# Substitutions in a nanobody against a bacterial methyltransferase domain

The target is a bacterial protein annotated as containing the DNA-binding domain of methylated-DNA-[protein]-cysteine S-methyltransferases. The binder is a 120-residue nanobody.

Target sequence: MATLDDRPRGSQRKVYQDILLVVAQIPRGQVATYGQIAWIVGAATPRMVGYALAGLPENTDIPWQRVINSQGGLSPRGDPLAVDVQRRRLEAEGVQFGPEGRVDLDRFGWEGPDPGWLDEHGFVLAPWRRRRG

Starting nanobody: QVQLQESGGGLVQAGGSLRLSCAASGSNFDDYAFDWDRQAPGKQRELVATISVGGNTLYADSVKGRFTISRDNAKNTVYLQMNSLKPEDTAVYYCNAEWYYEWGPDIEYWGQGTQVTVSS

The predicted pose of the binder on its target:
């Protein structure tokens, strides 16, 4: 997997900050996918969400553990040991993993932030679709 | 699923321009974000430019102001207009599609790449 070559600056810094603002809204016991976060921010892609979370310091208050992949699985997007930490934190929040190590997105998936909050921050109001197909 | 085919690479003098194309086949083009990455010999692959589902763009600092990514949803094609090319832009350029929704692949879709060589 390719990584961003340069650190966030100017407009890229704004996008990464927006990603973290949205991630901070995910309630305890719920999960969001990288694509959902990217959709809400509008200027982001799923890769950028992953990069923003991977760049967080170890003692962060941002609930990065609540962001999982599109199939409900945990992705070792940096530190492979983070997968174990992520699972333990989610389980402590009441999130359940199935036999293949995947979270049931229909059950634990976040519905997104309040529309008023989205409007206040200039984020995308159009509903994100959980599944296309 | 989506299949990607890059084209438009070649040999160009420093200061010149090239336009790369990434033709996508398959369904749901409008639901993907697209990236251009590049990989120079002996270096790791790096992100060059990205365009979101909504058309928002971001660029690596090394190419900002010189490169422009765009998408034509009617033609299922992504472009990278490269102006003021430098020898350090020499690389294989790859197109990549990112799925936003649930039940997508764990692996992004990649093309085979197109060589860009910028001579002094």
């Amino acid at each position: 997997m390719a990584t961003l070559d340069d650190r966030p600056r100017g407009s890229q810094r704004k996008v990464y900050q927006d990603i973290l603002l949205v991630v901070a809204q995910i309630p305890r016991g719920q999960v969001a996918t990288y694509g959902q976060i990217a959709w809400i921010v509008g200027a982001a892609t799923p890769r950028m969400v992953g990069y923003a979370l991977a760049g967080l310091p170890e003692n962060t208050d941002i609930p990065w553990q609540r962001v999982i992949n599109s199939q409900g699985g945990l992705s070792p997007r940096g530190d492979p040991l983070a997968v174990d930490v992520q699972r333990r934190r989610l389980e402590a929040e009441g999130v359940q993993f199935g036999p293949e190590g995947r979270v049931d997105l229909d059950r634990f998936g976040w519905e997104g932030p309040d529309p008023g909050w989205l409007d206040e921050h200039g984020f995308v109001l159009a509903p994100w679709r959980r599944r296309r197909g | 699923q989506v299949q990607l085919q890059e084209s438009g690479g070649g040999l160009v003098q420093a200061g010149g321009s090239l336009r790369l194309s990434c033709a996508a086949s398959g369904s749901n083009f409008d639901d993907y974000a697209f990236d251009w990455d590049r990989q120079a010999p002996g270096k790791q692959r790096e992100l060059v430019a990205t365009i979101s589902v909504g058309g928002n763009t971001l660029y690596a600092d090394s190419v900002k102001g010189r490169f422009t990514i765009s998408r034509d949803n009617a033609k299922n094609t992504v472009y990278l207009q490269m102006n003021s090319l430098k020898p350090e832009d020499t690389a294989v350029y790859y197109c990549n599609a990112e799925w936003y929704y649930e039940w997508g692949p764990d692996i992004e879709y990649w093309g085979q790449g197109t060589q860009v060589t910028v001579s002094s």

The site includes the target's G42–T45 loop, the adjoining helix beginning P46, R47, M48, and helical residues such as Q12, V15 and W39. Numbering runs sequentially along each chain, not by an antibody scheme.

All structures and outcomes here are computed predictions, untested by experiment. Each candidate is compared with the baseline, the best design so far.

## Candidate 1: D35R

Binding under D35R is predicted to be severely impaired. The binder's D35, in CDR1, forms a salt bridge with target R47, whereas the arginine variant has no reliable pose. Two positive charges facing each other probably repel, and the baseline stays.

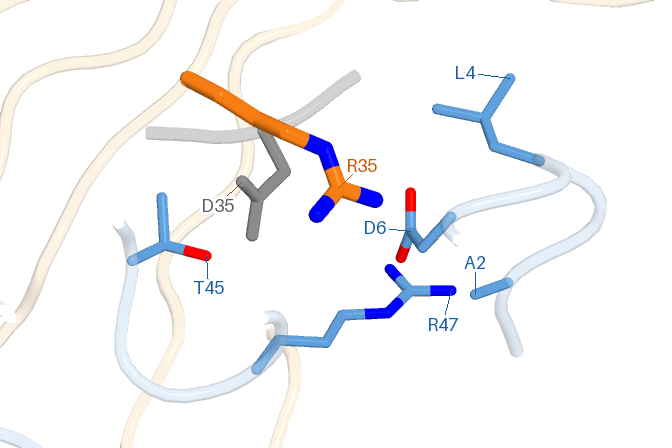
D35R near target T45 and R47, with the old side chain gray, the new one orange and target residues blue. Each close-up shows one of several predicted models, with close polar atoms joined by dashes; the text follows the consensus of the predictions, so the two can differ.

## Candidate 2: E98R

For E98R, predicted binding points steeply downward. In CDR3, the binder's E98 hydrogen-bonds to target T45 and the R47 backbone, and rests against P46 and R47. Arginine gives no dependable pose, plausibly because it cannot accept those bonds and brings positive charge to R47. It is discarded.

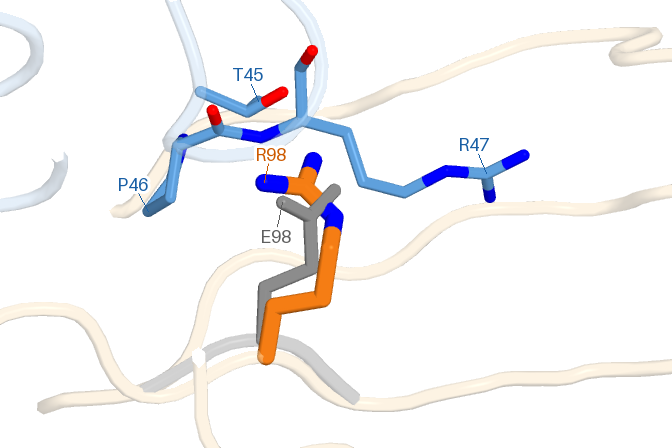
E98R laid onto the earlier pose, with target T45, P46 and R47.

## Candidate 3: D31E and Y100S

Together, D31E and Y100S appear to compromise predicted binding. The binder's D31 has no lasting contact, but its Y100, in CDR3, lies against target G35, A38, W39 and P46 and hydrogen-bonds to the A44 backbone. The variant's pose is uncertain. Serine may be too small for that surface, though the substitutions are not tested separately. Neither is kept.

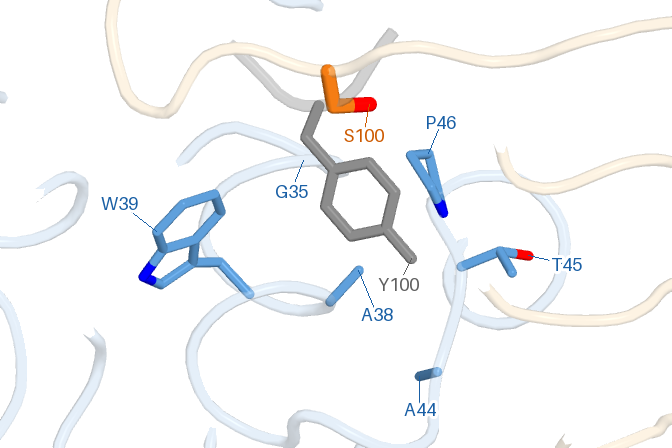
Y100S with target G35, A38, W39 and A44–P46.

## Candidate 4: S52L

With S52L in place, the binder is predicted to outbind the baseline. Its CDR2 serine only grazes target G42, A44 and T45, while leucine settles against A43. The pose shifts, and binder N56 loses its contacts with that loop. A longer nonpolar side chain seems to suit the loop's small residues. S52L joins the baseline.

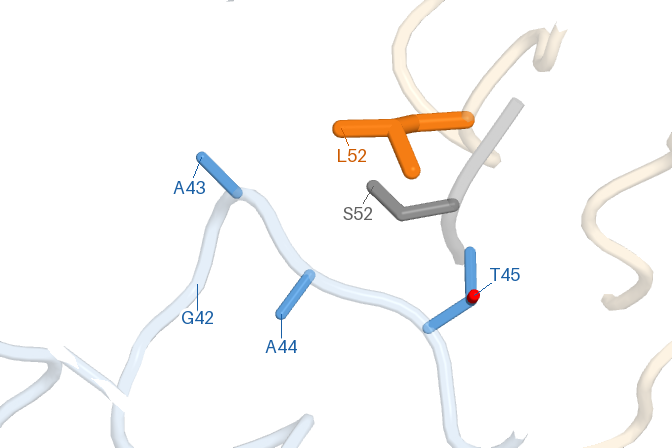
S52L beside target G42–T45.

## Candidate 5: L58F and Y100R

Predicted binding under L58F and Y100R is preserved. In CDR2, phenylalanine keeps the leucine's contacts with target G10, V15 and M48 and adds A43. Arginine gives up the tyrosine's packing and bonds to the target backbone at G42 instead of A44. In the shifted pose, binder Y59 gains backbone bonds to target G10 and Q12. Gains may offset losses, and the baseline stands.

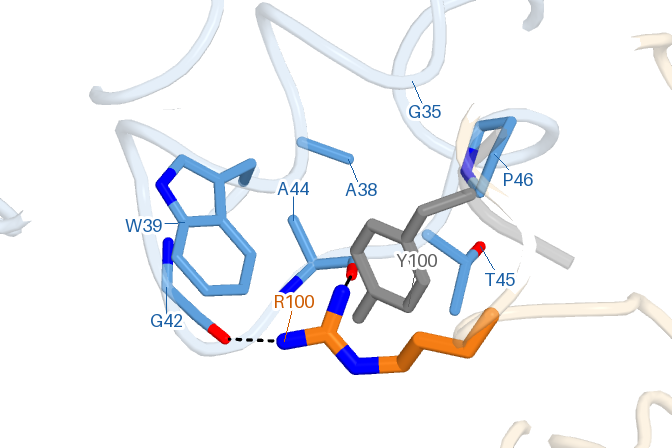
Y100R with target A38, W39, G42 and A44–P46.

## Candidate 6: D35P

D35P sends predicted binding sharply down. The binder loses the aspartate that pairs with target R47, and no trustworthy pose emerges. Proline has no charge to offer and may also distort the binder's backbone. D35 stays.

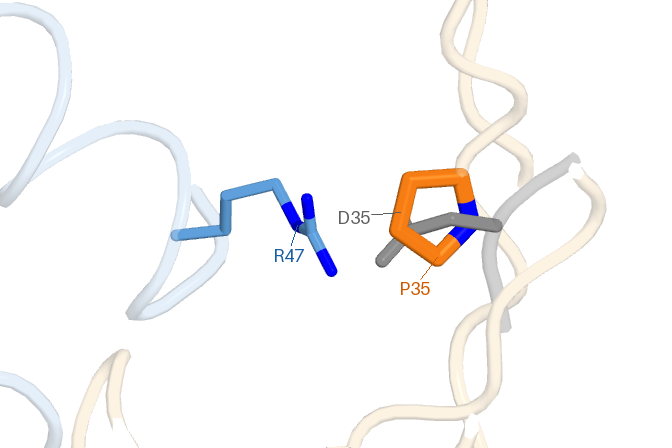
D35P with target R47.

## Candidate 7: T50I

T50I appears to weaken modelled binding greatly. The binder's T50, in CDR2, sits against target M48, but isoleucine only brushes M48 and T45, and binder W99 loses target R131. The larger side chain may fit poorly, although these modest changes do not explain so large a drop. T50 is retained.

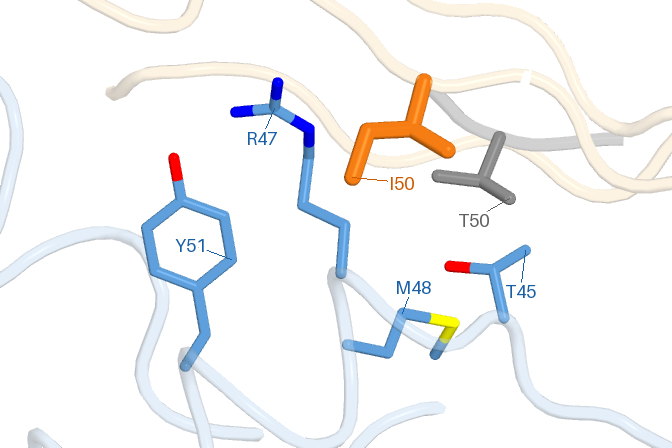
T50I with target T45, R47, M48 and Y51.

## Candidate 8: T50Y and L52Q

Carrying T50Y and L52Q, the binder is predicted to fall far short of the baseline. Its T50 and L52 touch target M48 and A43 respectively, and their replacements yield no convincing pose. Tyrosine could crowd the methionine, or polar glutamine could suit the alanine poorly. Both are dropped.

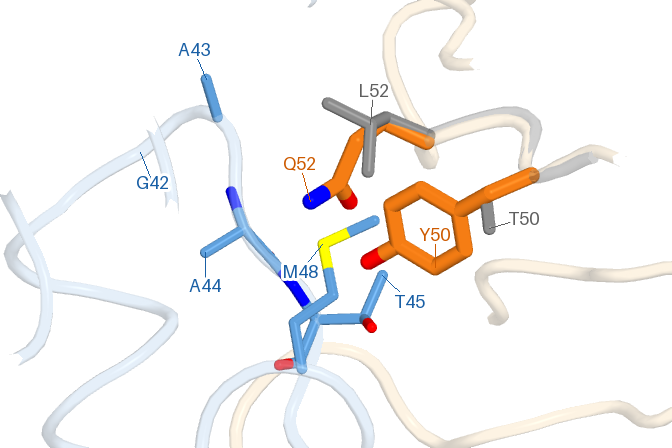
T50Y and L52Q laid onto the earlier pose, with target G42–T45 and M48.

## Candidate 9: D35I and Y100V

Binding under D35I and Y100V is predicted to be impaired. Isoleucine touches target R47 but cannot form the salt bridge, and the binder's own R45 now lies near that positive charge. Valine contacts only target T45, forfeiting the tyrosine's broad packing and its bond to A44. Either loss could matter, and the baseline is unchanged.

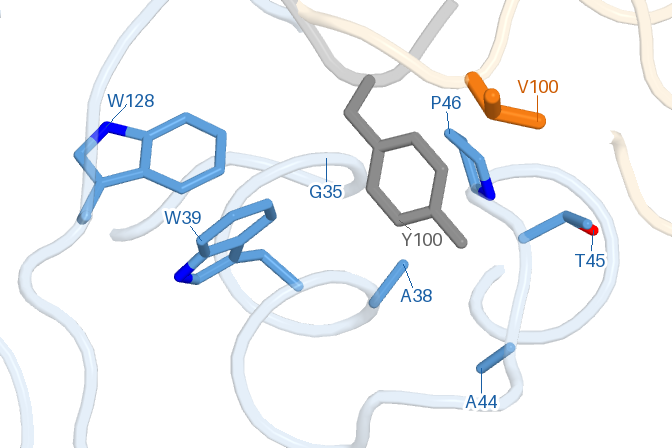
Y100V with target A38, W39, A44–P46 and W128.

## Candidate 10: L58P

For L58P, the predicted direction of binding is upward. Proline keeps the contact with target M48 and trades G10 and V15 for Q12. Binder L47 now reaches M48 too, and binder L52 spreads onto target A44 and T45, while some CDR3 contacts lapse. The compact ring may let this face sit closer. L58P is carried forward with S52L.

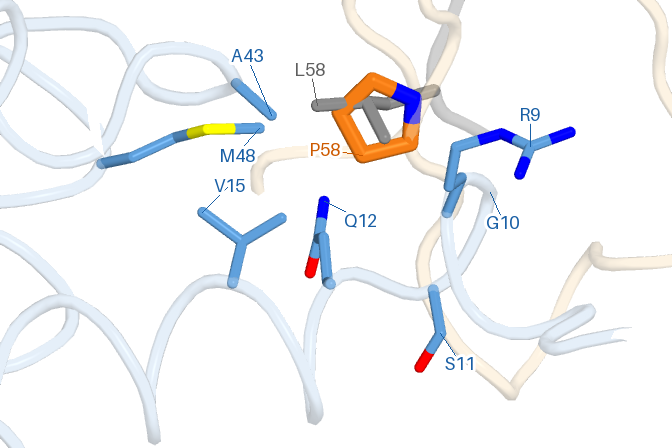
L58P with target G10, Q12, V15 and M48.

## Candidate 11: L52Y and Y109L

L52Y with Y109L appears to undermine predicted binding badly. The binder's L52 covers target A43, A44 and T45, whereas its Y109 has no stable contact. The variant cannot be placed reliably. An aromatic ring may be too bulky against the loop, though Y109L could contribute. Neither is adopted.

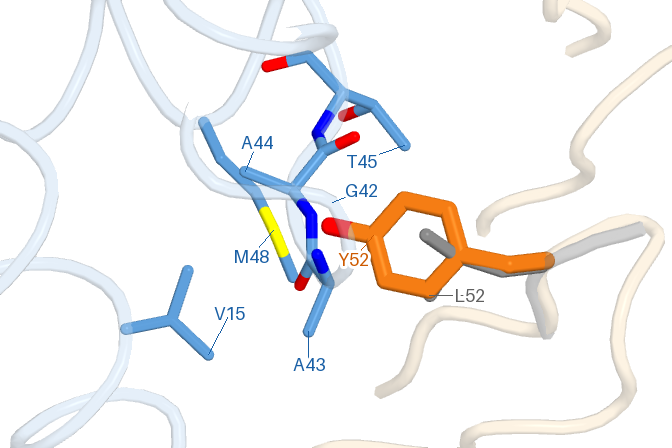
L52Y laid onto the earlier pose, with target V15, G42–T45 and M48.

## Candidate 12: E102H and E108Y

With E102H and E108Y, the binder is expected to bind far less well than the baseline. In CDR3, E102 bonds through its backbone to target S70, and E108 merely skims target R77. The variant lacks a dependable pose, which those slim contacts hardly explain. Removing two negative charges may hurt against this arginine-rich target. Both glutamates remain.

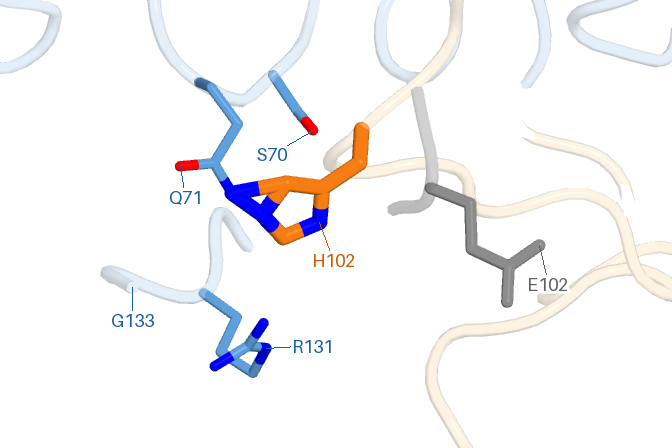
E102H with target S70, Q71, R131 and G133.

## Candidate 13: Y109T

Predicted binding under Y109T is essentially unchanged. Neither tyrosine nor threonine at this CDR3 position holds a contact with the target, so there is probably little to gain or lose. The baseline keeps Y109.

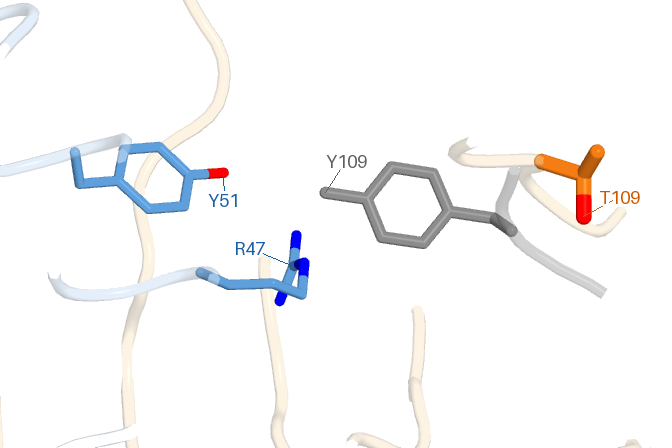
Y109T with target R47 and Y51.

## Candidate 14: I107D

I107D leaves predicted binding level. Neither side chain at this CDR3 position engages the target consistently. Binder L52 loses target T45, and binder D106 loses its bond to target N69 and contact with P76, at no evident cost. Added negative charge seems unhelpful without a partner, and I107 stays.

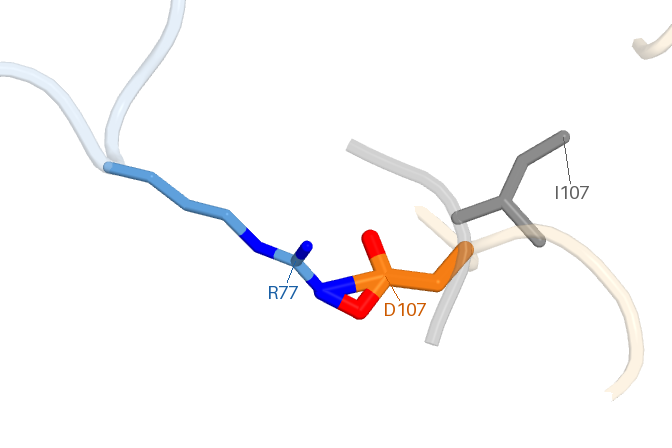
I107D with target R77.

## Candidate 15: E98N and G104Y

E98N and G104Y appear to damage modelled binding severely. Asparagine still touches target T45 and R47, but the glutamate's hydrogen bonds to both disappear. The binder's G104 barely meets target Y34 and P46, and tyrosine only grazes S70. The missing bonds are a plausible cause, though replacing a flexible glycine could also strain CDR3. The pair is set aside.

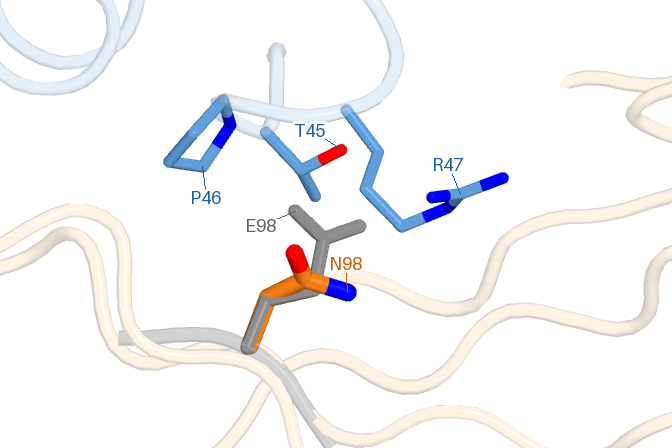
E98N with target T45, P46 and R47.

## Candidate 16: D35E and Y101I

With D35E and Y101I, the binder is predicted to trail the baseline by a wide margin. Its D35 pairs with target R47, while its Y101 lies against target W128, R130 and R131 and bonds to the R129 backbone. No reliable pose remains. Glutamate keeps the charge but may overreach, and isoleucine lacks the ring and hydroxyl. Either could be responsible, and neither is kept.

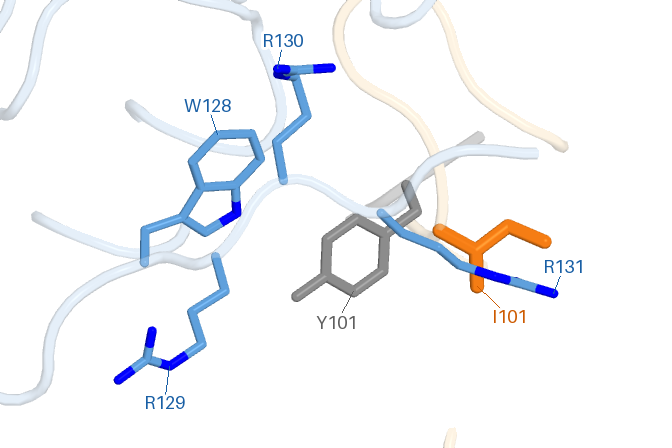
Y101I laid onto the earlier pose, with target W128–R131.

## Candidate 17: W103Y and D106Y

Binding under W103Y and D106Y is predicted to be greatly improved. In CDR3, W103 rests on target N69 and Q71, and D106 hydrogen-bonds to target N69 and S75. Afterwards the pose shifts: Y103 only brushes the target, including Q36, while Y106 lies against P46.

Binder Y100 leaves target G35 and W39 for T45 and P46, and binder N96 meets target R47. Aromatic rings pack well on proline, so gathering around P46 may explain the gain, but neither substitution can be credited alone. Both are kept.

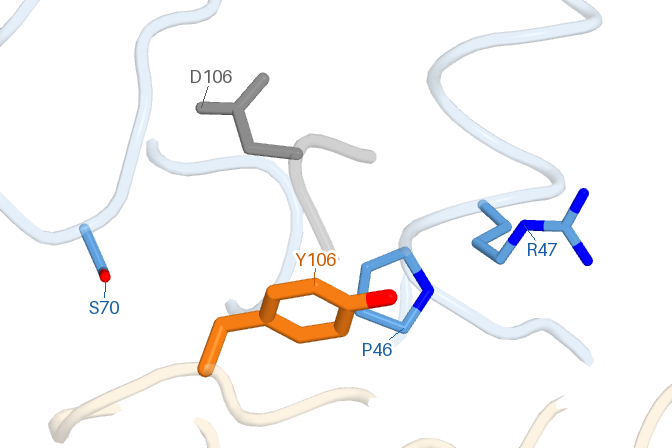
D106Y with target P46, R47 and S70, the old binder laid onto the new pose.

## The final design

The best design combines S52L, L58P, W103Y and D106Y. Its modelled interface is confident, and it is predicted to bind far better than the starting nanobody.

Final sequence: QVQLQESGGGLVQAGGSLRLSCAASGSNFDDYAFDWDRQAPGKQRELVATILVGGNTPYADSVKGRFTISRDNAKNTVYLQMNSLKPEDTAVYYCNAEWYYEYGPYIEYWGQGTQVTVSS

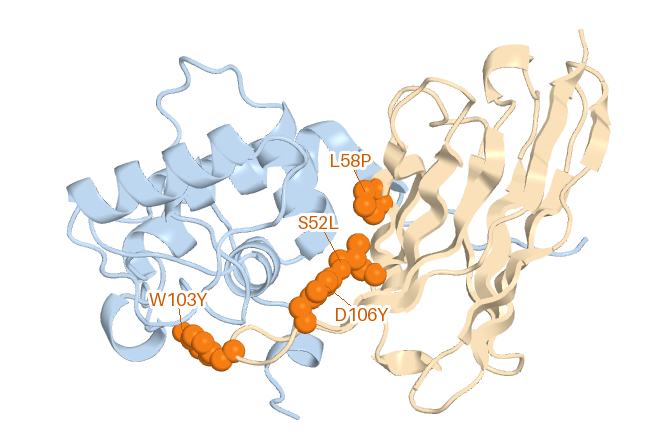
The final complex, with the target pale blue, the binder pale orange and side chains that differ from the start as orange spheres.

## What this target wants from a binder

The predictions favor acidic side chains around target R47. Binder D35 and D37 form salt bridges with it, and E98 hydrogen-bonds to its backbone and to target T45. Every candidate that changes binder position 35 or 98 fares worse, including those with arginine alone at either position or proline alone at 35.

Next to this charged center, the models favor modestly sized side chains: threonine at binder position 50 against target M48, leucine at 52 along A43–T45, and proline at 58 against Q12, V15 and M48. Binder L47 adds packing on target M48 and Y51, while the backbones of binder T57 and Y59 bond to the target's P8–Q12 stretch. Isoleucine at 50 is disfavored, as are tyrosine at 50 and tyrosine or glutamine at 52, though these last three appear only in pairs.

In CDR3, the favored arrangement places Y100 and Y106 on target P46, with Y101 and E102 against target W39 and tyrosine at 103. Small residues at binder position 100 occur only in poorer pairs, while arginine is tolerated alongside L58F. The single substitutions at binder positions 107 and 109, which make no stable contact, bring no predicted benefit.